Interviewer: How does a binder grip a helical surface where greasy side chains lie right beside acidic ones? That is the problem at this site on a putative DNA-binding protein from Clostridium thermarum.

The target sequence is: MENHVEMSMLMGFYGTLLTEKQQDILSMYYDENLSLAEISEITNTSRQAIHDIIRRCHKQLLEYEEKLKLKENSIRNTEAKHSLLNSIRELKENISDSACREKIEAIEQEILKLL

The starting binder, a nanobody, is: EVQLVESGGGLVQTGGSLRLSCTASGSLSSFILMGWYRQVPGTQYELVAGISGGGYTEYEDSVKGRFTISRDNAKNTLYLQMNSLKPEDTGMYYCAGLKRGARRLSWGQGTQVTVSS

The predicted pose of the binder on its target:
Amino acid sequence: MENHVEMSMLMGFYGTLLTEKQQDILSMYYDENLSLAEISEITNTSRQAIHDIIRRCHKQLLEYEEKLKLKENSIRNTEAKHSLLNSIRELKENISDSACREKIEAIEQEILKLL
Amino acid sequence: EVQLVESGGGLVQTGGSLRLSCTASGSLSSFILMGWYRQVPGTQYELVAGISGGGYTEYEDSVKGRFTISRDNAKNTLYLQMNSLKPEDTGMYYCAGLKRGARRLSWGQGTQVTVSS
Repeated sequence: MENHVEMSMLMGFYGTLLTEKQQDILSMYYDENLSLAEISEITNTSRQAIHDIIRRCHKQLLEYEEKLKLKENSIRNTEAKHSLLNSIRELKENISDSACREKIEAIEQEILKLL
Repeated sequence: EVQLVESGGGLVQTGGSLRLSCTASGSLSSFILMGWYRQVPGTQYELVAGISGGGYTEYEDSVKGRFTISRDNAKNTLYLQMNSLKPEDTGMYYCAGLKRGARRLSWGQGTQVTVSS
């Protein structure tokens, strides 16, 4: 139940796969930094039940990322985008033909739009 | 779509300091998480520092004690204070944020940090 930044990130990607109650409790714990006692008072739910919910959802979120890799793929896609843009811009610098440059610029805009 | 714009990068000597800024076109409070990533030449992007909506911070081990992430919601700006810079810190630094339910991080275009020996 440590690593609040990582869990906040996984909540962003996978939170909608959890129930609304689970989302609220995890947000209070990971995003808002509330203690189990504070969450218990707000939700009128025992500290033990809050702890159990957080523990189960923590394991669930890690499992979702292990299987689906939405976070990892998002980072990898951004790396690929930046690499493609760098390559396209280098190519454009070495081409003077106006029709070719226009096509290169169109490709650049597609990369910026899609990725 | 929210745009993130970084500034504050540059050339600095070993032991120096830089402060990176990231300004959002929309409200920073719409992000449940923000952070700074970097790409050291020849490597993949790695999280350098992150900050949650509740103010929890996390740092990559090699920058702990030297870098400080902070957020000023009133100024709509995320900061990275980088002290005691080393040549190993040279790289492209990106501001990134995640909104609840998003399947993609929002990214800035990056700012270069170069630390000379």

Designer: It has to cover the nonpolar patches while leaving the charges with water or a partner. Every structure here is computed, and each effect reflects a prediction model's score for the interface, with nothing measured. Numbering is sequential along each chain and follows no antibody scheme.

Interviewer: Take the binder's G53S, in CDR2. The glycine only grazes target D31.

Designer: The mutant is level by the score, so the parent sequence, meaning the best design so far, stays. Serine hydrogen bonds to the D31 backbone, but that may merely replace a bond to water.

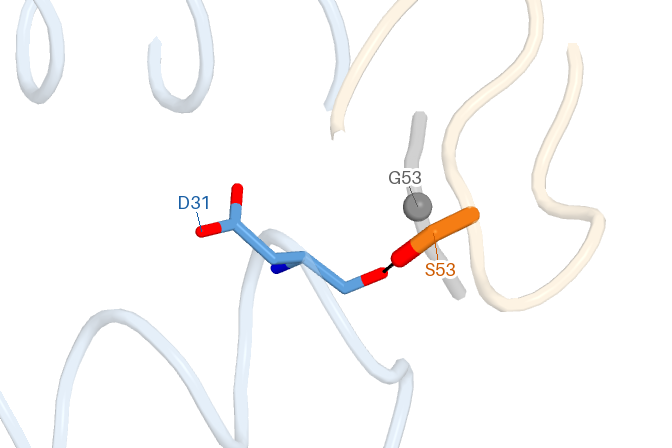
G53S beside target D31, with the old side chain gray, the new one orange and target residues blue. Here and below, any dashes link polar atoms that lie close in one sampled model; the text goes by what most predictions agree on, which may be fewer bonds.

Interviewer: What about G50T, at a CDR2 glycine that brushes target V5?

Designer: It is far inferior by the score and is dropped. No reliable pose emerges, so there are no new contacts to interpret. Perhaps a branched side chain needs more room than this spot offers.

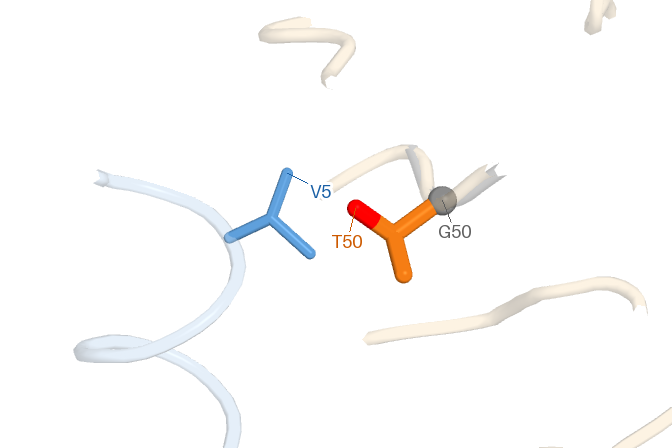
G50T laid onto the earlier design's pose, with target V5.

Interviewer: In CDR3, R103 lightly touches target F13 and S74. What does R103T do?

Designer: The score hardly moves. Threonine skims target F13 and L70, and binder R100 loses its hydrogen bond to target S27. Neither the arginine at 103 nor that bond seems essential.

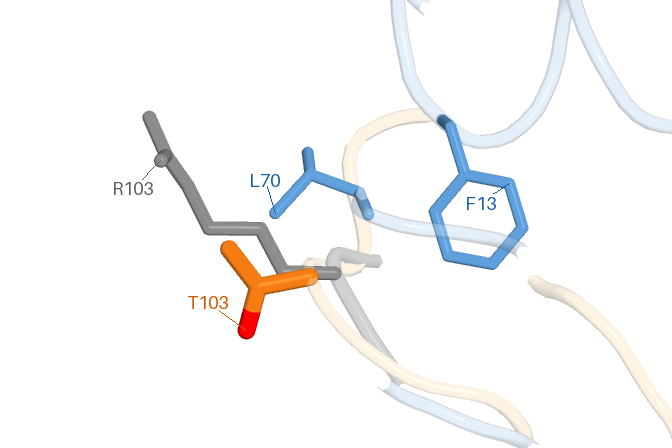
R103T with target F13 and L70.

Interviewer: Next door, A102 has faint contact with target G12 and F13. How does A102Y fare?

Designer: It is superior by the score and becomes the parent sequence. The tyrosine only grazes G12, so the contacts don't explain the gain.

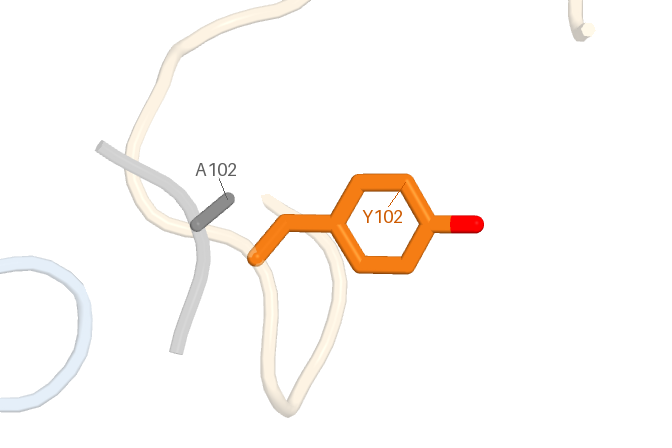
A102Y, with no target residue close enough to draw.

Interviewer: E58A shortens a CDR2 glutamate that rests against target V5. What follows?

Designer: By the score it is far inferior, and the glutamate stays. The mutant's placement is too uncertain to read contacts from. A methyl group may be too short to support this edge of the interface.

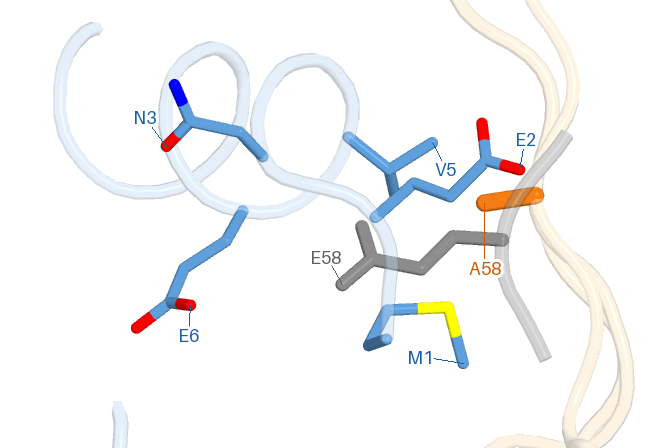
E58A with target M1, E2, N3, V5 and E6.

Interviewer: L33A shortens a CDR1 leucine that lies against target V5 and M9. And there?

Designer: That mutant is superior by the score, so L33A joins A102Y in the parent sequence. Alanine keeps the M9 contact, while binder S52 now meets V5. The smaller residue plausibly lets CDR2 settle against the helix.

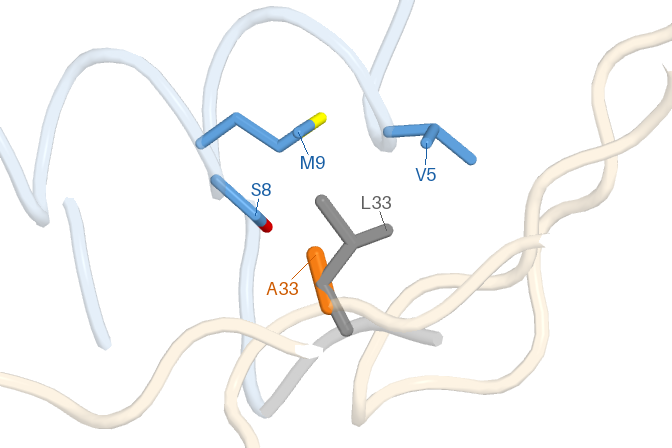
L33A with target V5, S8 and M9.

Interviewer: Binder Y102 now skims target G12 and F13. What happens with Y102E?

Designer: The two are comparable by the score, and tyrosine stays. Glutamate just reaches G12, and the bond from binder R100 to target S27 goes. Whatever helps at 102 apparently doesn't require an aromatic ring.

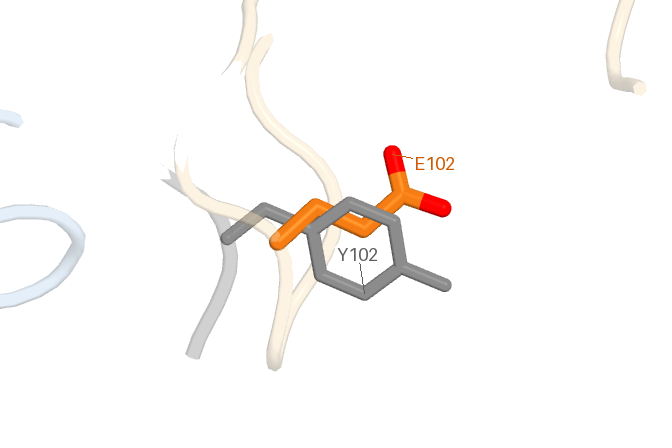
Y102E, with no target residue within drawing range.

Interviewer: Binder E58 still leans on target V5. How about E58I?

Designer: It is inferior by the score and is set aside, although isoleucine contacts both N3 and V5 on the target. Its shorter reach, or its branching close to the backbone, may fit poorly.

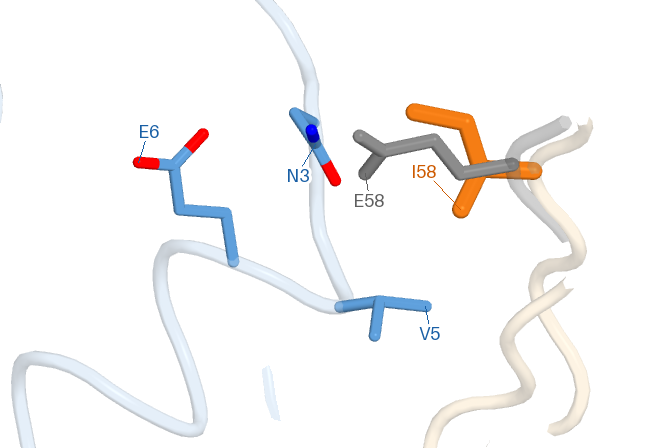
E58I with target N3, V5 and E6.

Interviewer: G50D puts an acid where the binder's glycine scarcely meets target V5. What is the result?

Designer: The mutant is far inferior by the score. Aspartate presses against target N3, H4 and V5, hydrogen bonding to the backbone of the latter two, and the binder's G54 backbone bonds to target N33. But framework Q44 and Y45 lose their hold on target R76. I infer that making room at 50 shifts the binder at the expense of the other end of the interface.

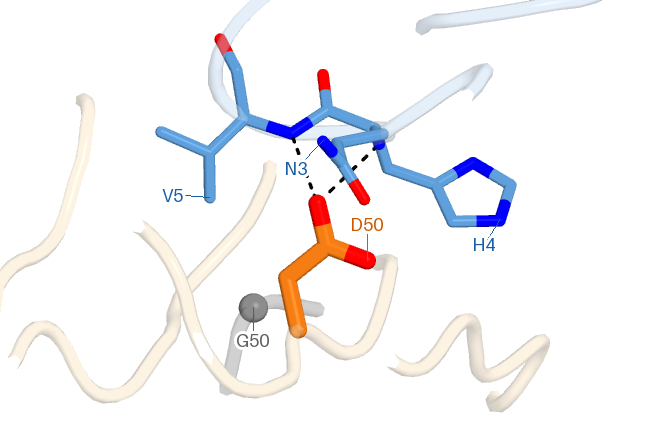
G50D with target N3, H4 and V5.

Interviewer: In the current parent sequence, R103 lies on target F13 and hydrogen bonds to its backbone and to target T16. What about R103M?

Designer: It ties by the score, near enough, so arginine remains. Methionine keeps the F13 packing without either hydrogen bond, which suggests those bonds add little.

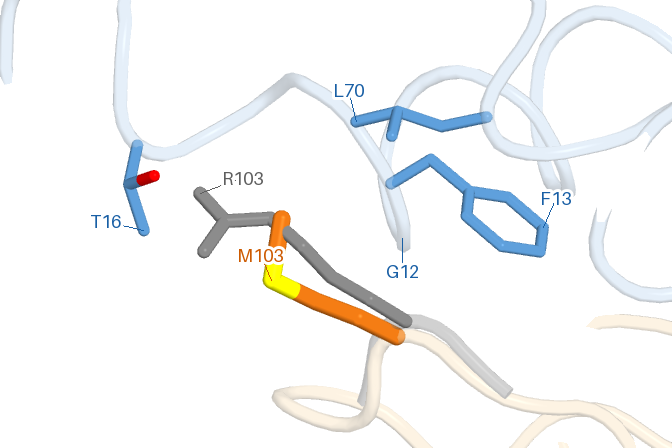
R103M with target G12, F13, T16 and L70.

Interviewer: E58Q removes the charge from the binder's glutamate beside target V5. Does that matter?

Designer: Not appreciably by the score, and it isn't adopted. Glutamine keeps the V5 contact and adds a hydrogen bond to the backbone of target E6. Given alanine and isoleucine, size and shape seem to count for more than charge.

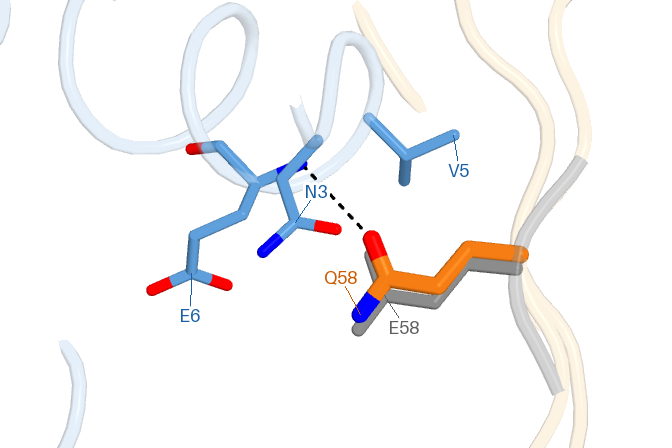
E58Q with target N3, V5 and E6.

Interviewer: S52, in CDR2, also sits against target V5. What does S52T bring?

Designer: An equivalent result by the score, so serine stays. Threonine contacts target H4 and V5 and bonds to target N33. The binder's backbone gains hydrogen bonds from I32, G53 and G55 to target S8, D31 and N33, respectively, while binder Y56 loses its bond to N33. A busier interface need not mean stronger predicted binding.

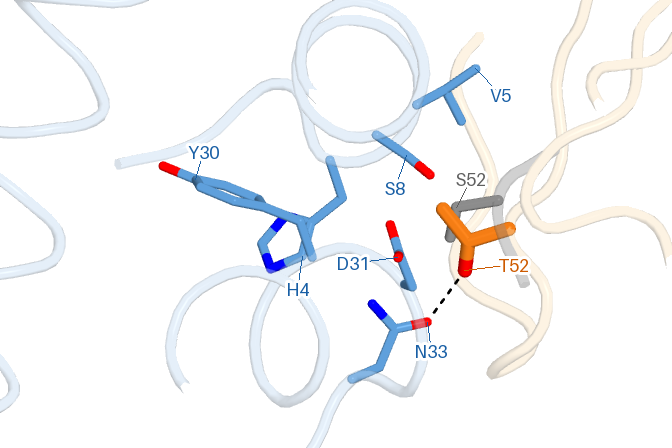
S52T with target H4, V5, S8, Y30, D31 and N33.

Interviewer: G101, in CDR3, has no consistent target contact in this parent sequence. And G101L?

Designer: The score is essentially unchanged. Leucine finds no steady partner either. Elsewhere, binder S52 trades its packing on target V5 for a bond to target N33, and binder E58 bonds to the target's E6 backbone. Binder Y56 and R100 lose their bonds to target N33 and S27. These shifts may roughly cancel.

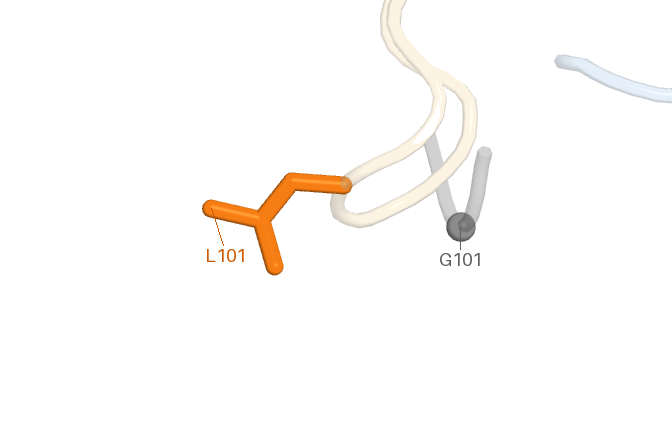
G101L, with the old binder laid onto the new pose and no target residue close enough to draw.

Interviewer: Further along CDR3, L105 nestles against target I75. How does L105T compare?

Designer: By the score it is inferior, so leucine is retained. Threonine loses I75 and only brushes target F13 and S74. It is probably too short and polar to cover this hydrophobic patch.

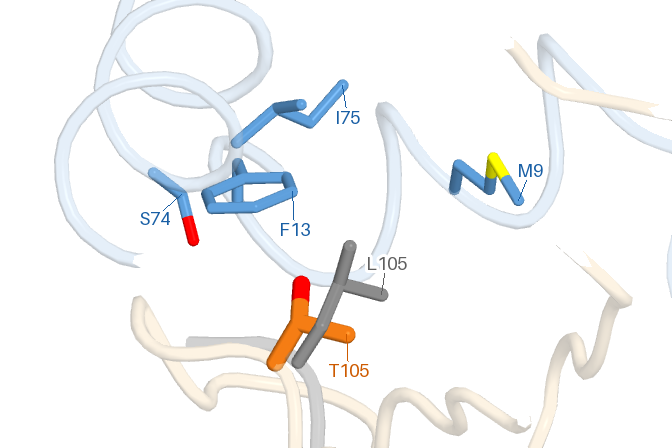
L105T with target M9, F13, S74 and I75.

Interviewer: Binder G53 is still just within reach of target D31. What about G53V?

Designer: It is on a par with the parent sequence. Valine packs against D31, but binder I32 loses that contact and binder R100 loses its bond to target S27. As with serine, the position seems to accept a small side chain without profiting from it.

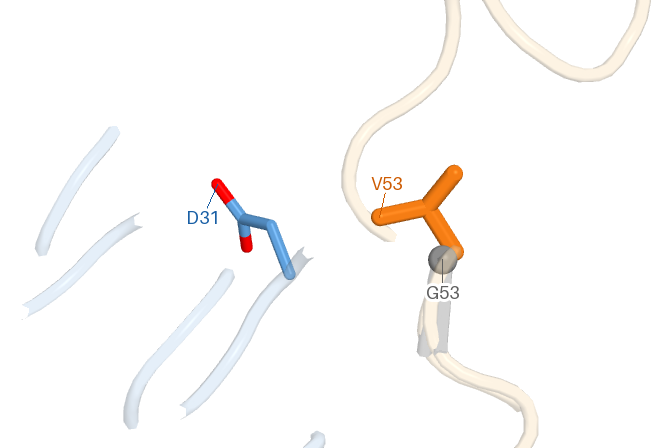
G53V with target D31.

Interviewer: I32R replaces the CDR1 isoleucine that rests on target D31. How does it do?

Designer: It is superior by the score and enters the parent sequence. Arginine forms a salt bridge with D31, lies along target S8, M11 and D31, and hydrogen bonds to the S8 backbone. Its long stem and positive tip likely suit this mixed surface. The gain comes even though binder R100 loses its bond to target S27 and binder E58 now sits near the like charge of target E6.

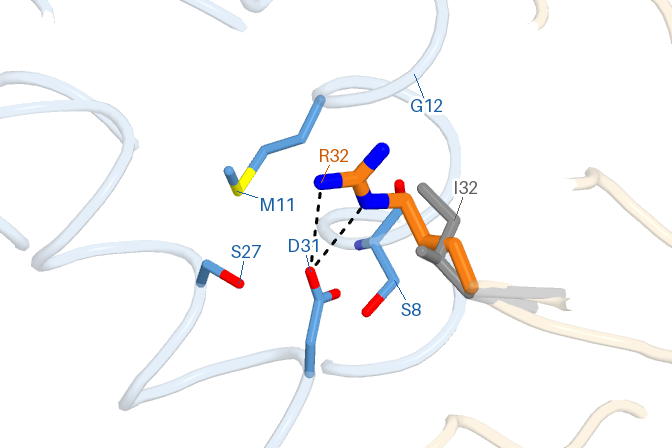
I32R with target S8, M11, G12, S27 and D31.

Interviewer: So binder E58 now touches target V5 with another acid close by. What does E58F do?

Designer: It comes out about even by the score, leaving glutamate in place. Phenylalanine covers target N3 and V5 and removes the charge pairing, but binder Q44 and L105 lose their packing on target E79 and M9, respectively. Isoleucine touches the same residues yet is inferior in an earlier parent sequence, so reach without branching near the backbone may be what matters.

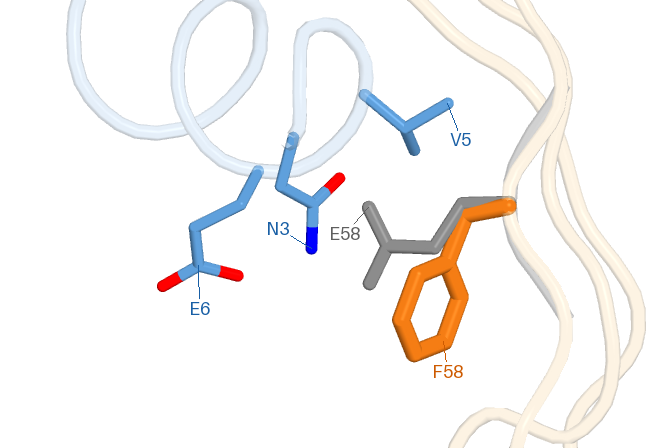
E58F with target N3, V5 and E6.

Interviewer: And G50P, at the binder glycine that grazes target V5?

Designer: That substitution is inferior by the score. Proline packs against V5, and the binder's R32 backbone gains a bond to target S8. However, binder E58 leaves target V5 and E6, and the binder's Y45 backbone loses its bond to target R76. Together with threonine and aspartate, this suggests that added bulk at 50 disturbs the fit.

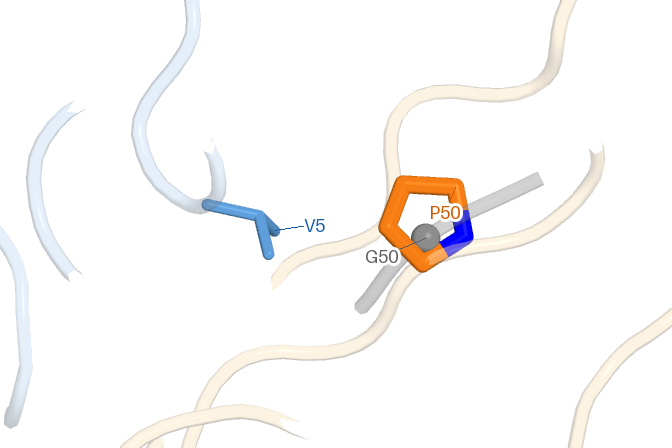
G50P with target V5.

Interviewer: Binder R32 contacts target S8 and M11 and pairs with target D31. What happens with R32Y?

Designer: The mutant is inferior by the score, and arginine stays. Tyrosine lies on target G12 and bonds to S8 through its own backbone, but the salt bridge and M11 contact are gone. The binder's L105 backbone gains a bond to target S74, and binder E58 is no longer close to target E6. Evidently that doesn't compensate, perhaps because a neutral ring cannot answer the charge on D31.

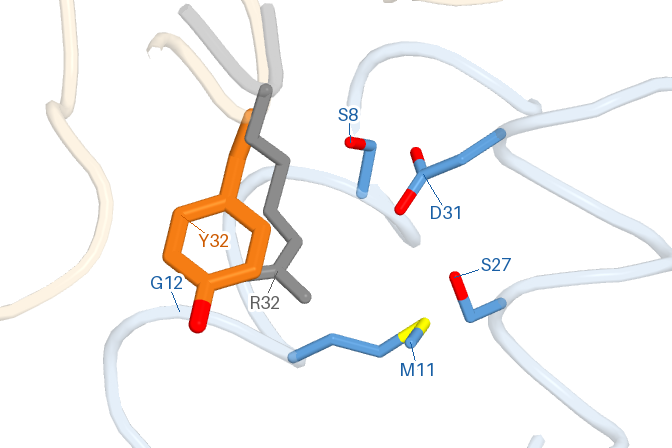
R32Y with target S8, M11, G12, S27 and D31.

Interviewer: Which design is best overall?

Designer: The one carrying I32R/L33A/A102Y. It is far superior to the start by the score, and its interface is predicted with confidence.

Its sequence is: EVQLVESGGGLVQTGGSLRLSCTASGSLSSFRAMGWYRQVPGTQYELVAGISGGGYTEYEDSVKGRFTISRDNAKNTLYLQMNSLKPEDTGMYYCAGLKRGYRRLSWGQGTQVTVSS

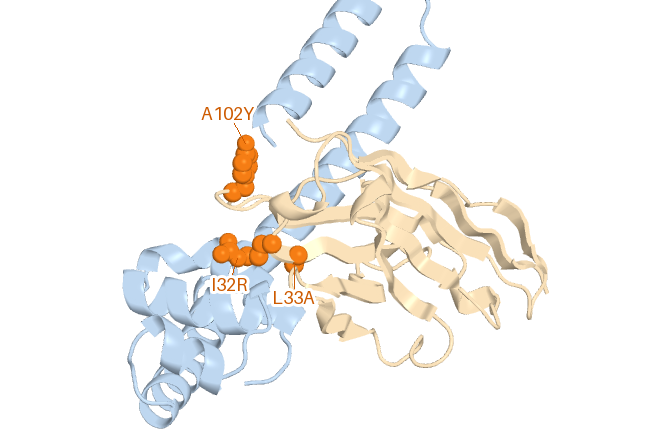
The whole final complex, with the target pale blue, the binder pale orange and the I32R/L33A/A102Y side chains as orange spheres.

Interviewer: What does this target want from a binder?

Designer: The predictions favor hydrophobic cover across the middle of the site. Binder L98 lies on target M9, G12 and F13, while binder Y37, L105 and W107 gather around target I75. At one end, framework Q39, Q44, Y45 and Y94 hold the target's R76, E79 and H82. At the other, binder R32, R100 and the G54 backbone engage target D31, and binder Y56 meets target H4 and N33. Of these positions, only 32 and 105 are tested by substitution, so the case for the rest lies in modelled contacts.

The favored side chains are a long, positive one at binder position 32, a small one at 33 and leucine at 105. At 58, glutamate, glutamine or phenylalanine will serve. At 102, tyrosine is preferred to alanine and glutamate does about as well, for no clear reason. Positions 52, 53, 101 and 103 tolerate the substitutions tried without gaining from them.

The predictions argue against replacing glycine at 50, and against alanine or isoleucine at 58, threonine at 105 and tyrosine in place of arginine at 32. They also favor judging the whole interface, since new contacts at one position can come with losses at the far end.